Client: The target is a Streptomyces NUDIX hydrolase: MSAGKRSAGLLLFRTTGTGSERDVEVLIGHMGGPFWAGRESAAWSVPKGEYGPDEEPAAAARREFEEELGVPVPDGVWLPLGEARQRSGKTVTVWAVEAELDVASVVPGTFTMEWPRGSGVQQEFPEMDRFAWCTPEQAAERLIAGQRVFVQRLRAQVRGAAASPEA

The starting minibinder is: SAAEEFRRFLEQLEDAADAVSDAELIEAIAEGGRLIRTRRELRELLEQVQDVFGEEADEIARRLEREFENR

Predicted structure:
């Protein structure tokens, strides 16, 4: 087995509630293209993409977000959510950024491929074809399994910060 | 090229290992590669499968080789 592939991603979030009631909603995207088109459960992802050894993971996360959503990454503090290994052996590193984003303003990045296979017809598909702000429960159902941990880690950080005295 | 087109198809499936059964994944990849006609094309395809899927690549590769041989 070759060394595992590496991807990096950005998870926008917004806080709900106050004090000990703080929680999050997160922005995730439904994966585009014909394989994913009829699938809802475990068919959504944090915006992410592969990077090589000469690119910093945070730079890759920004690049992929801007390519996938067609808008700049909103200003904000990047909260590290660490790494998770997907079942394929791929390692994904994710940061969270607190921001609002109007999903109607997204201009999805696209890719082309021959579809149907062998037809000679090139079709253009969005990389992610829908975006939604999701509660943690919605995100757990929608995200591919290997990414669910990032929402859990984000919730812990947000709730931990609310429980701590101000410095 | 045909290799670039197959790679784009595989990349669409990269995260499917966390979404569907191994059998369903292998079936989808095999269907995407069903039009391969030469040993060169098969070799290139198997390299890309190895690059994308890591731990599952051996089983996928065996399935694809079997389907190529049955053509």
């Amino acid at each position: 087995m070759s060394a595992g592939k590496r991807s990096a991603g950005l998870l926008l979030f917004r806080t709900t509630g106050t004090g000990s009631e703080r929680d999050v909603e997160v922005l995730i995207g439904h994966m585009g293209g014909p394989f994913w088109a009829g699938r809802e459960s475990a068919a959504w992802s944090v915006p992410k993409g592969e990077y090589g050894p000469d690119e910093e993971p945070a730079a890759a996360a920004r690049r992929e977000f801007e390519e996938e959503l067609g808008v700049p990454v909103p200003d904000g503090v990047w909260l590290p959510l660490g790494e998770a290994r997907q079942r394929s052996g791929k390692t994904v590193t994710v940061w969270a950024v607190e921001a609002e984003l109007d999903v109607a303003s997204v201009v999805p990045g696209t890719f082309t491929m021959e579809w149907p296979r062998g037809s000679g017809v090139q079709q253009e598909f969005p990389e992610m074809d829908r975006f939604a702000w999701c509660t943690p429960e919605q995100a757990a159902e929608r995200l591919i399994a290997g990414q669910r941990v990032f929402v859990q880690r984000l919730r812990a950080q947000v709730r931990g910060a609310a429980a701590s005295p101000e410095a | 090229s045909a290799a670039e087109e197959f790679r784009r198809f595989l990349e669409q499936l990269e995260d499917a290992a966390d979404a569907v059964s191994d059998a369903e994944l292998i079936e989808a990849i095999a269907e995407g590669g069903r039009l391969i006609r030469t040993r060169r094309e098969l070799r290139e395809l198997l390299e890309q499968v190895q690059d994308v899927f890591g731990e599952e690549a051996d089983e996928i590769a065996r399935r694809l080789e079997r389907e190529f041989e049955n053509r």

What is the site like?

Consultant: The target offers aromatic Phe35 and Trp36, a patch around Phe111 and Met113, and basic residues including Lys5, Lys48, Arg87 and Lys90. All structures and binding outcomes here are computed, not measured. Each step edits the parent sequence, the best binder so far.

Client: Take E11K with Q12D. Binder Glu11 has no steady contact, while Gln12 meets target Gly33, Phe35 and Trp36. Harmful or helpful?

Consultant: Very helpful, by prediction, so this becomes the parent sequence. The pose shifts: Asp12 hydrogen-bonds to target Trp36, and binder Lys11 and Arg8 form salt bridges with target Glu127. Better charge matching may contribute, though neither edit is isolated.

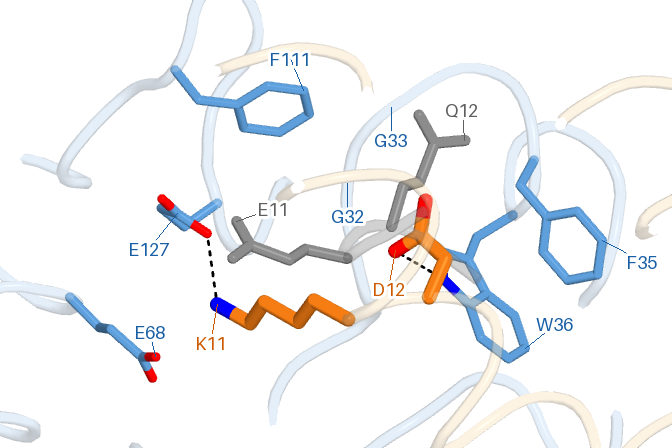
Q12D and E11K near target Trp36 and Glu127, with old side chains gray, new ones orange and target residues blue. These views use one predicted model apiece and draw its polar contacts as dashes; the text counts only contacts that most of the models share.

Client: Binder Glu14 pairs with target Lys5 and Lys90, and Ala16 rests on Phe35 and Trp36. Do E14I and A16D loosen the hold?

Consultant: Yes, the predicted hold is greatly reduced, and no reliable pose emerges. Removing salt bridges and pushing a charge against aromatic rings could both hurt.

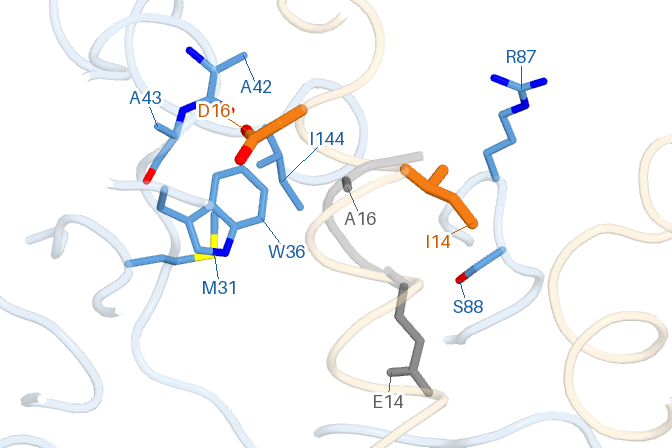
A16D and E14I overlaid on the parent pose, near target Trp36 and Ser88.

Client: How does A16Q with A28N fare? Binder Ala16 lies against those rings, and Ala28 grazes target Phe35.

Consultant: About equally in the model, so the parent sequence stays. Both replacements keep similar contacts, suggesting room for neutral amides.

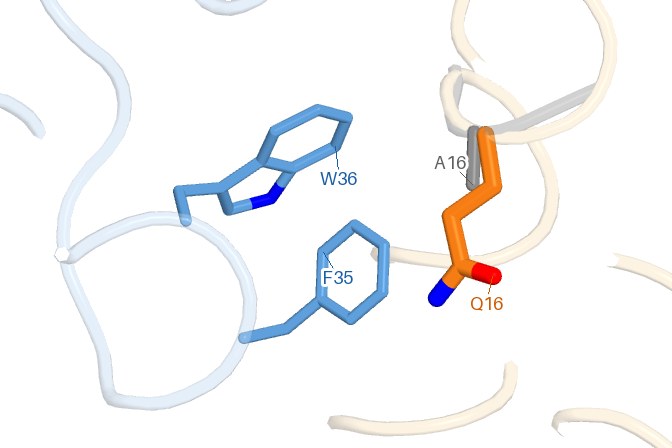
A16Q beside target Phe35 and Trp36.

Client: Binder Glu24 pairs with target Arg39, and Val52 sits against Arg87 and Ser88. Weaker or stronger with E24A and V52Q?

Consultant: Weaker, as computed. Gln52 still reaches both residues, but Ala24 loses the salt bridge, a plausible cost.

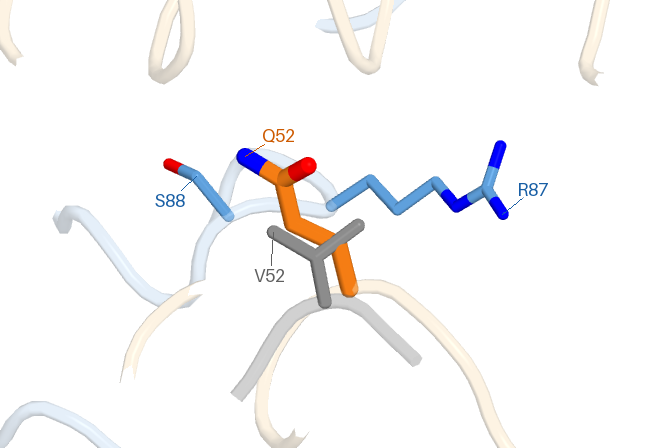
V52Q beside target Arg87 and Ser88.

Client: Do A19E and D51N lose or gain affinity? Binder Ala19 nestles against target Trp36 and Ala42; Asp51 brushes Arg87 and Ser88.

Consultant: They lose predicted affinity. Glu19 and Asn51 hydrogen-bond to the target backbone, but binder Asp18 loses contact with target Gln86, Ile144 and Ala145. The longer Glu19 may displace its neighbor.

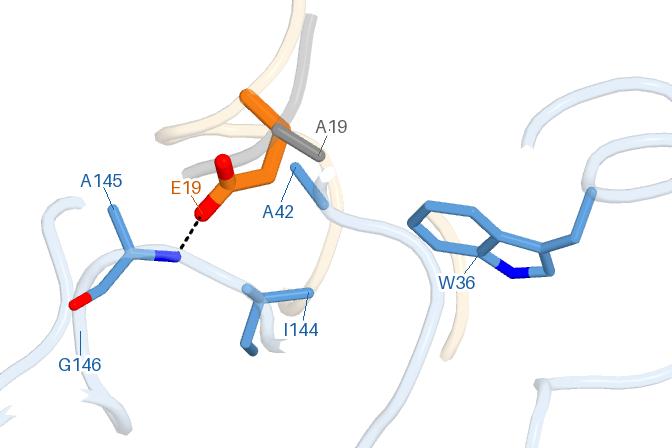
A19E among target Trp36, Ala42 and Ala145.

Client: Suppose I introduce R8W with V52Q. Binder Arg8 meets target Phe111 and Glu127, and Val52 meets Arg87 and Ser88. What happens?

Consultant: Predicted binding drops sharply, leaving no trustworthy pose. Tryptophan cannot replace arginine's salt bridge, though V52Q may share the blame.

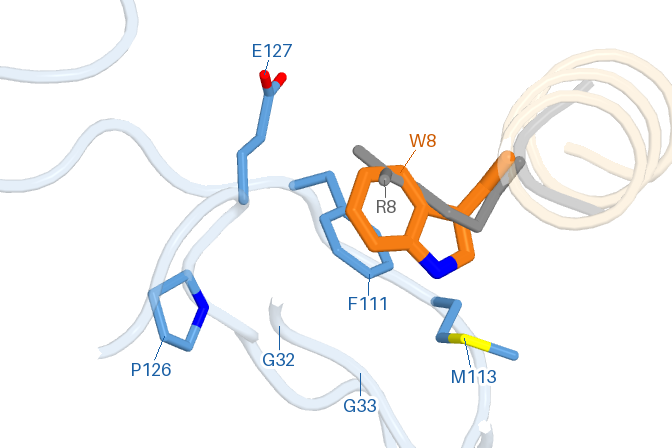
R8W near target Phe111, Met113 and Glu127.

Client: Are E5F, R8Y, K11G and L35F harmful or helpful? Binder Glu5 touches target Met113, Arg8 and Lys11 pair with Glu127, and Leu35 skims Arg117.

Consultant: Very harmful, the model suggests. The new phenylalanines reach target Trp115 and Tyr8 finds Phe111, but the pose shifts and binder Asp12 loses its bond to Trp36. Aromatic packing apparently cannot replace the polar contacts.

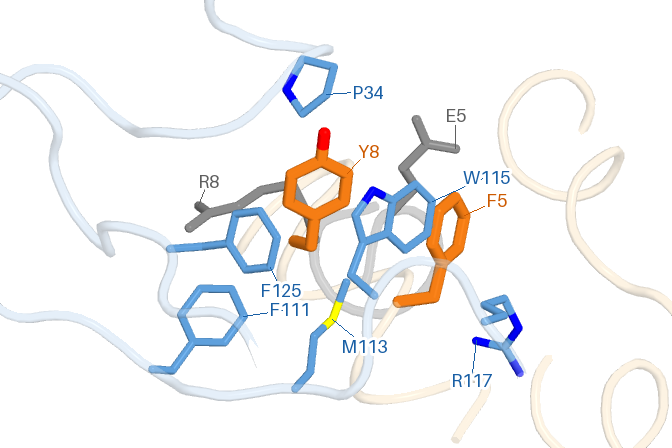
R8Y and E5F near target Phe111 and Trp115, with the old binder overlaid on the new pose.

Client: Binder Glu5 lies on target Met113, close to Glu114, while Leu10 has no lasting contact. Do E5N and L10I reduce the hold?

Consultant: No, the predicted hold becomes firmer, and both carry forward. Asn5 hydrogen-bonds to the backbone of target Glu114, probably also relieving repulsion between acids. Ile10 only grazes target Lys5, which gains contacts with binder Glu14 and Glu44.

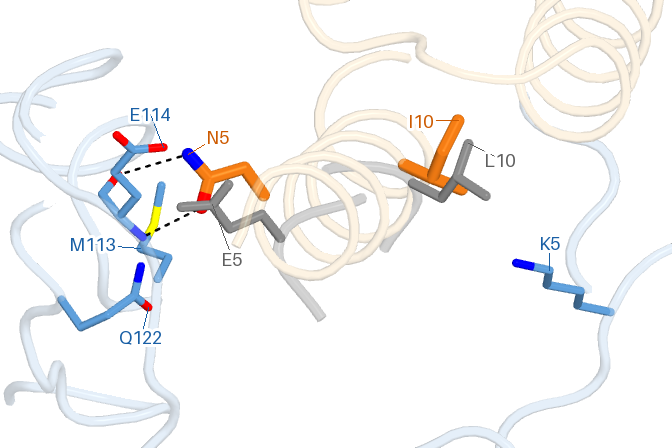
E5N and L10I near target Lys5, Met113 and Glu114.

Client: How do A17H, V20Y, D22Y and E24D fare together? Binder Ala17 touches target Arg87 and Val20 brushes Arg39; Asp22 and Glu24 pair with those arginines, respectively.

Consultant: Far worse in the prediction, with no dependable pose. Added bulk and disturbed salt bridges are both plausible causes.

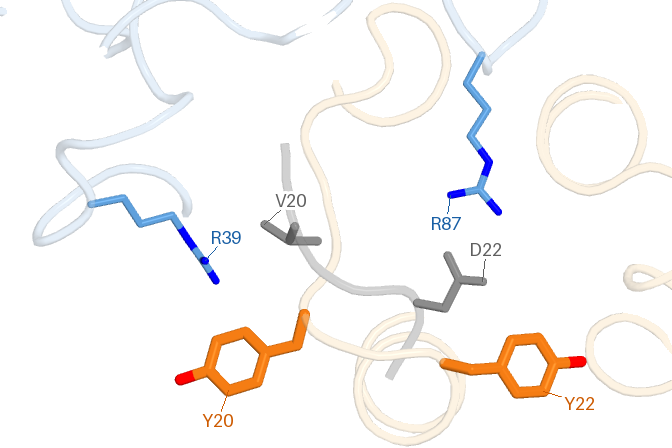
V20Y and D22Y overlaid on the parent pose, near target Arg39 and Arg87.

Client: Binder Asp15 pairs with target Lys48 and Lys90, Glu4 skims Thr112 and Gln122, Ala28 grazes Phe35, and Ala61 has no steady contact. Weaker or stronger with E4A, D15E, A28F and A61V?

Consultant: Stronger, as modelled, giving a new parent sequence. Glu15 keeps the same partners, Phe28 packs against target Phe35, and Ala4 and Val61 contribute little contact. The aromatic pairing may help, but no edit can be credited alone.

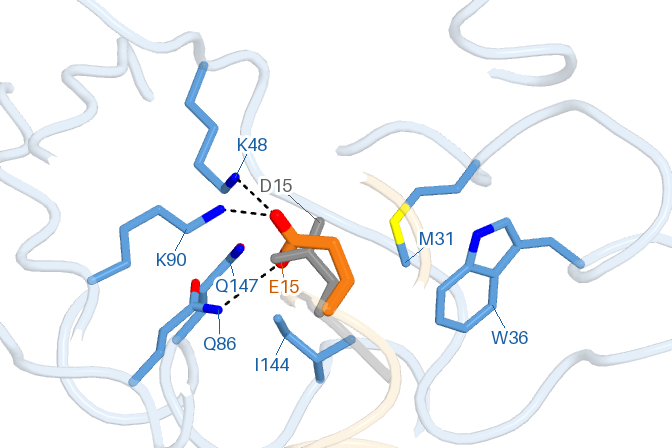
D15E among target Lys48, Gln86 and Lys90.

Client: Do D12E and F28L lose or gain affinity? Binder Asp12 hydrogen-bonds to target Trp36, and Phe28 leans on Phe35.

Consultant: They lose affinity in the calculation. Leu28 still meets Phe35, but Glu12 drops the hydrogen bond, perhaps because its acid group extends too far.

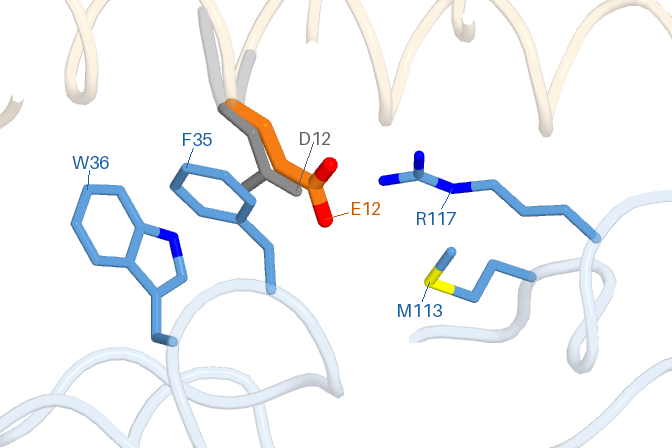
D12E near target Phe35 and Trp36.

Client: Say I introduce N5I and E14R. Binder Asn5 bonds to the backbone of target Glu114, and Glu14 pairs with Lys5 and Lys90. What happens?

Consultant: Expected binding falls steeply. Ile5 loses the hydrogen bond. Arg14 finds target Glu50, but a positive charge probably suits the nearby lysines poorly.

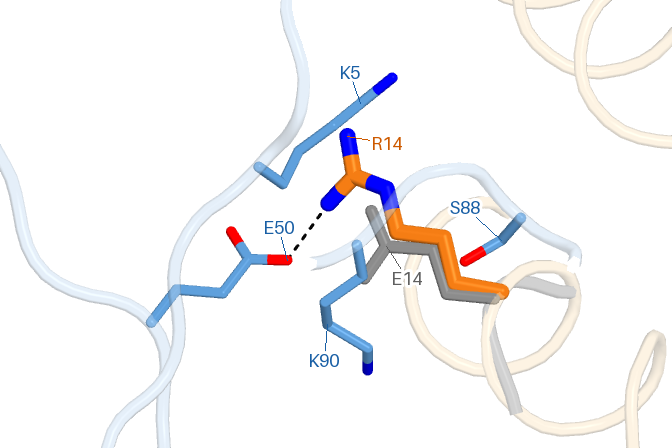
E14R near target Lys5, Glu50 and Lys90.

Client: Are D18F and V20A harmful or helpful? Binder Asp18 touches target Gln86 and Ile144 and hydrogen-bonds to Arg87 and Ala145; Val20 brushes Phe35 and Arg39.

Consultant: Very harmful, by prediction. Phe18 keeps some packing without those bonds, Ala20 loses touch, and binder Glu14 and Glu15 lose their bonds to target Gln86. Asp18 may steady this whole network.

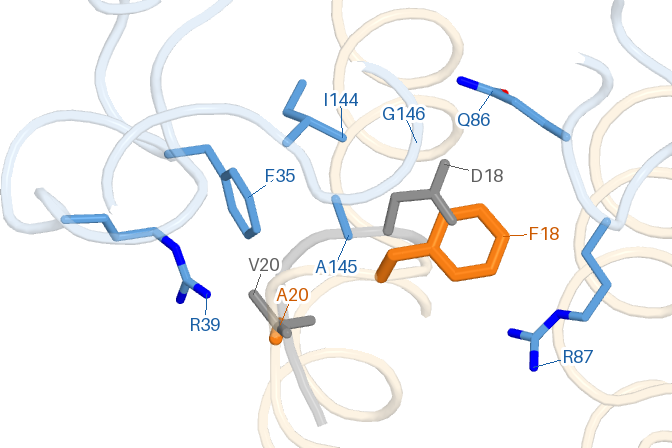
D18F and V20A near target Arg39, Gln86 and Arg87.

Client: Do E14D, L25Q, Q48A and D51N reduce the hold? Binder Glu14 bridges target Lys5 and Lys90, Gln48 bonds to Ser88's backbone, and Leu25 and Asp51 skim Arg87.

Consultant: Yes, the modelled hold is much reduced. Asn51 bonds to target Ser88, but Gln25 and Ala48 lose contact. Asp14 keeps Lys5, misses Lys90 and sits near target Glu50, suggesting length matters alongside charge.

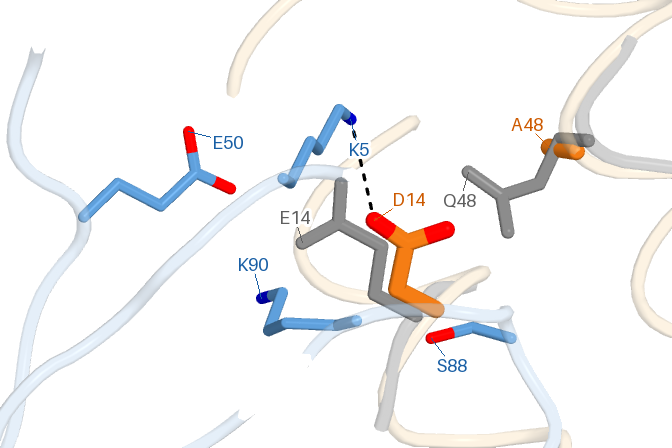
E14D and Q48A near target Lys5, Ser88 and Lys90.

Client: How does L25F with R34G fare? Binder Leu25 and Arg34 only graze target Arg87 and Arg117, respectively.

Consultant: Worse, as computed. Neither replacement makes steady contact, and binder Glu31 loses its salt bridge to target Arg117. Glycine may loosen that helix.

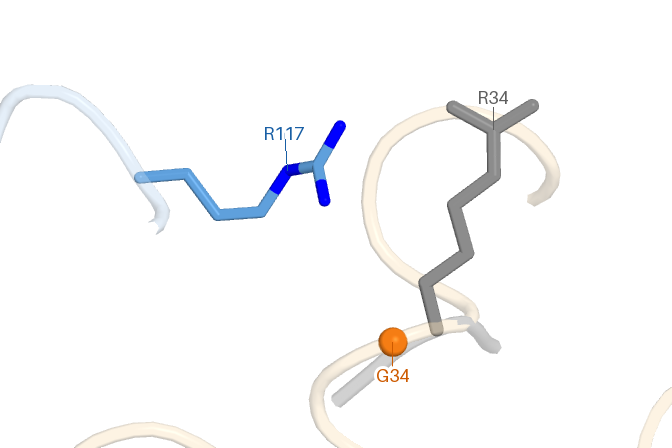
R34G near target Arg117.

Client: Binder Ser1 has a backbone hydrogen bond with target Gln122, and Ala16 rests on Phe35 and Trp36. Weaker or stronger with S1D and A16S?

Consultant: Weaker, the model says. Asp1 loses that bond, and binder Arg8 leaves target Met113. Ser16 keeps its packing, and glutamine seemed tolerated there, so polarity alone is an unconvincing explanation.

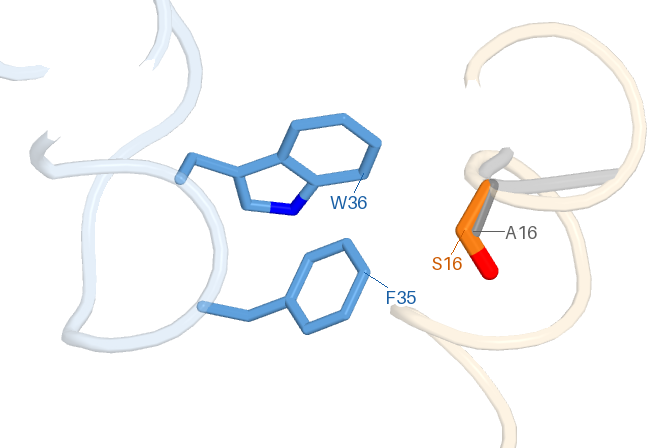
A16S beside target Phe35 and Trp36.

Client: Do K11E, E14P, E15R and L35D lose or gain affinity? Binder Glu14 and Glu15 engage the target lysines, while Lys11 now just brushes Glu127 and Leu35 skims Arg117.

Consultant: They lose a great deal of predicted affinity, and no credible pose remains. Proline probably disrupts the helix, while Arg15 and Glu11 would face like charges.

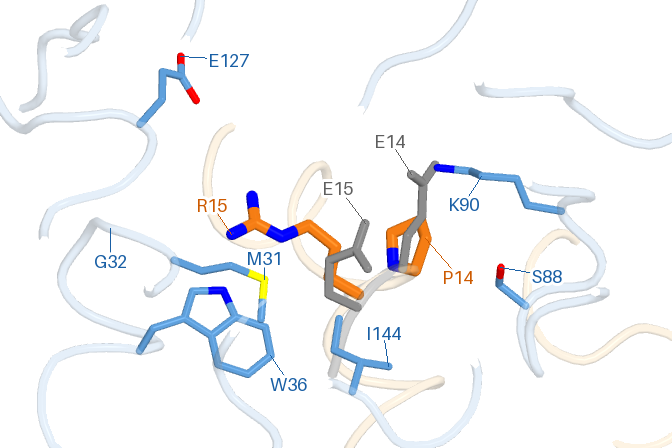
E15R and E14P near target Trp36, Ser88 and Lys90.

Client: What happens if I introduce D12Y and D51W? Binder Asp12 bonds to target Trp36, and Asp51 lightly touches Ser2, Arg87 and Ser88.

Consultant: Computed binding decreases greatly. Tyr12 packs against target Phe35 and Trp36 and bonds to Gly32's backbone, while Trp51 spreads over the target's N-terminus and Ser88. These contacts don't readily explain the drop, although Asp12's bond to Trp36 is gone again.

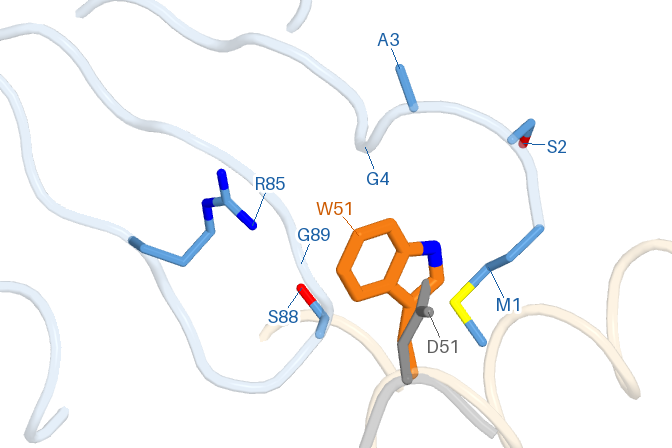
D51W near target Met1, Ala3 and Ser88.

Client: Which design comes out best?

Consultant: The one carrying E4A, E5N, L10I, E11K, Q12D, D15E, A28F and A61V, with a confidently modelled interface and predicted binding far above the start: SAAANFRRFIKDLEEAADAVSDAELIEFIAEGGRLIRTRRELRELLEQVQDVFGEEADEIVRRLEREFENR

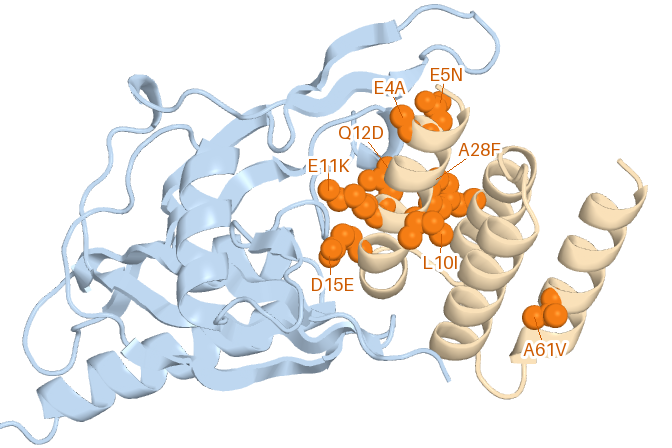
The final complex, with target pale blue, binder pale orange and side chains changed from the start as orange spheres.

Client: What does this target want from a binder?

Consultant: The predictions favor a first helix with precisely placed acids: Glu14 facing target Lys5 and Lys90, Glu15 facing Lys48 and Lys90, Asp12 bonding to Trp36, and Asp18 to Arg87's backbone. They also favor neutral, polar Asn5 beside target Glu114, and Arg8 spanning Phe111 and Glu127. Against target Phe35 and Trp36, they favor small Ala16 and Ala19, with Phe28 covering Phe35. At the rim, binder Asp22, Glu24 and Glu31 pair with target arginines.

They disfavor reversing charges at binder positions 14 and 15, changing acid length at 12 or 14, adding charge at 16 or 19, and putting aromatics at 8, 12 or 18. Because the edits come in groups, each single-position preference remains an inference.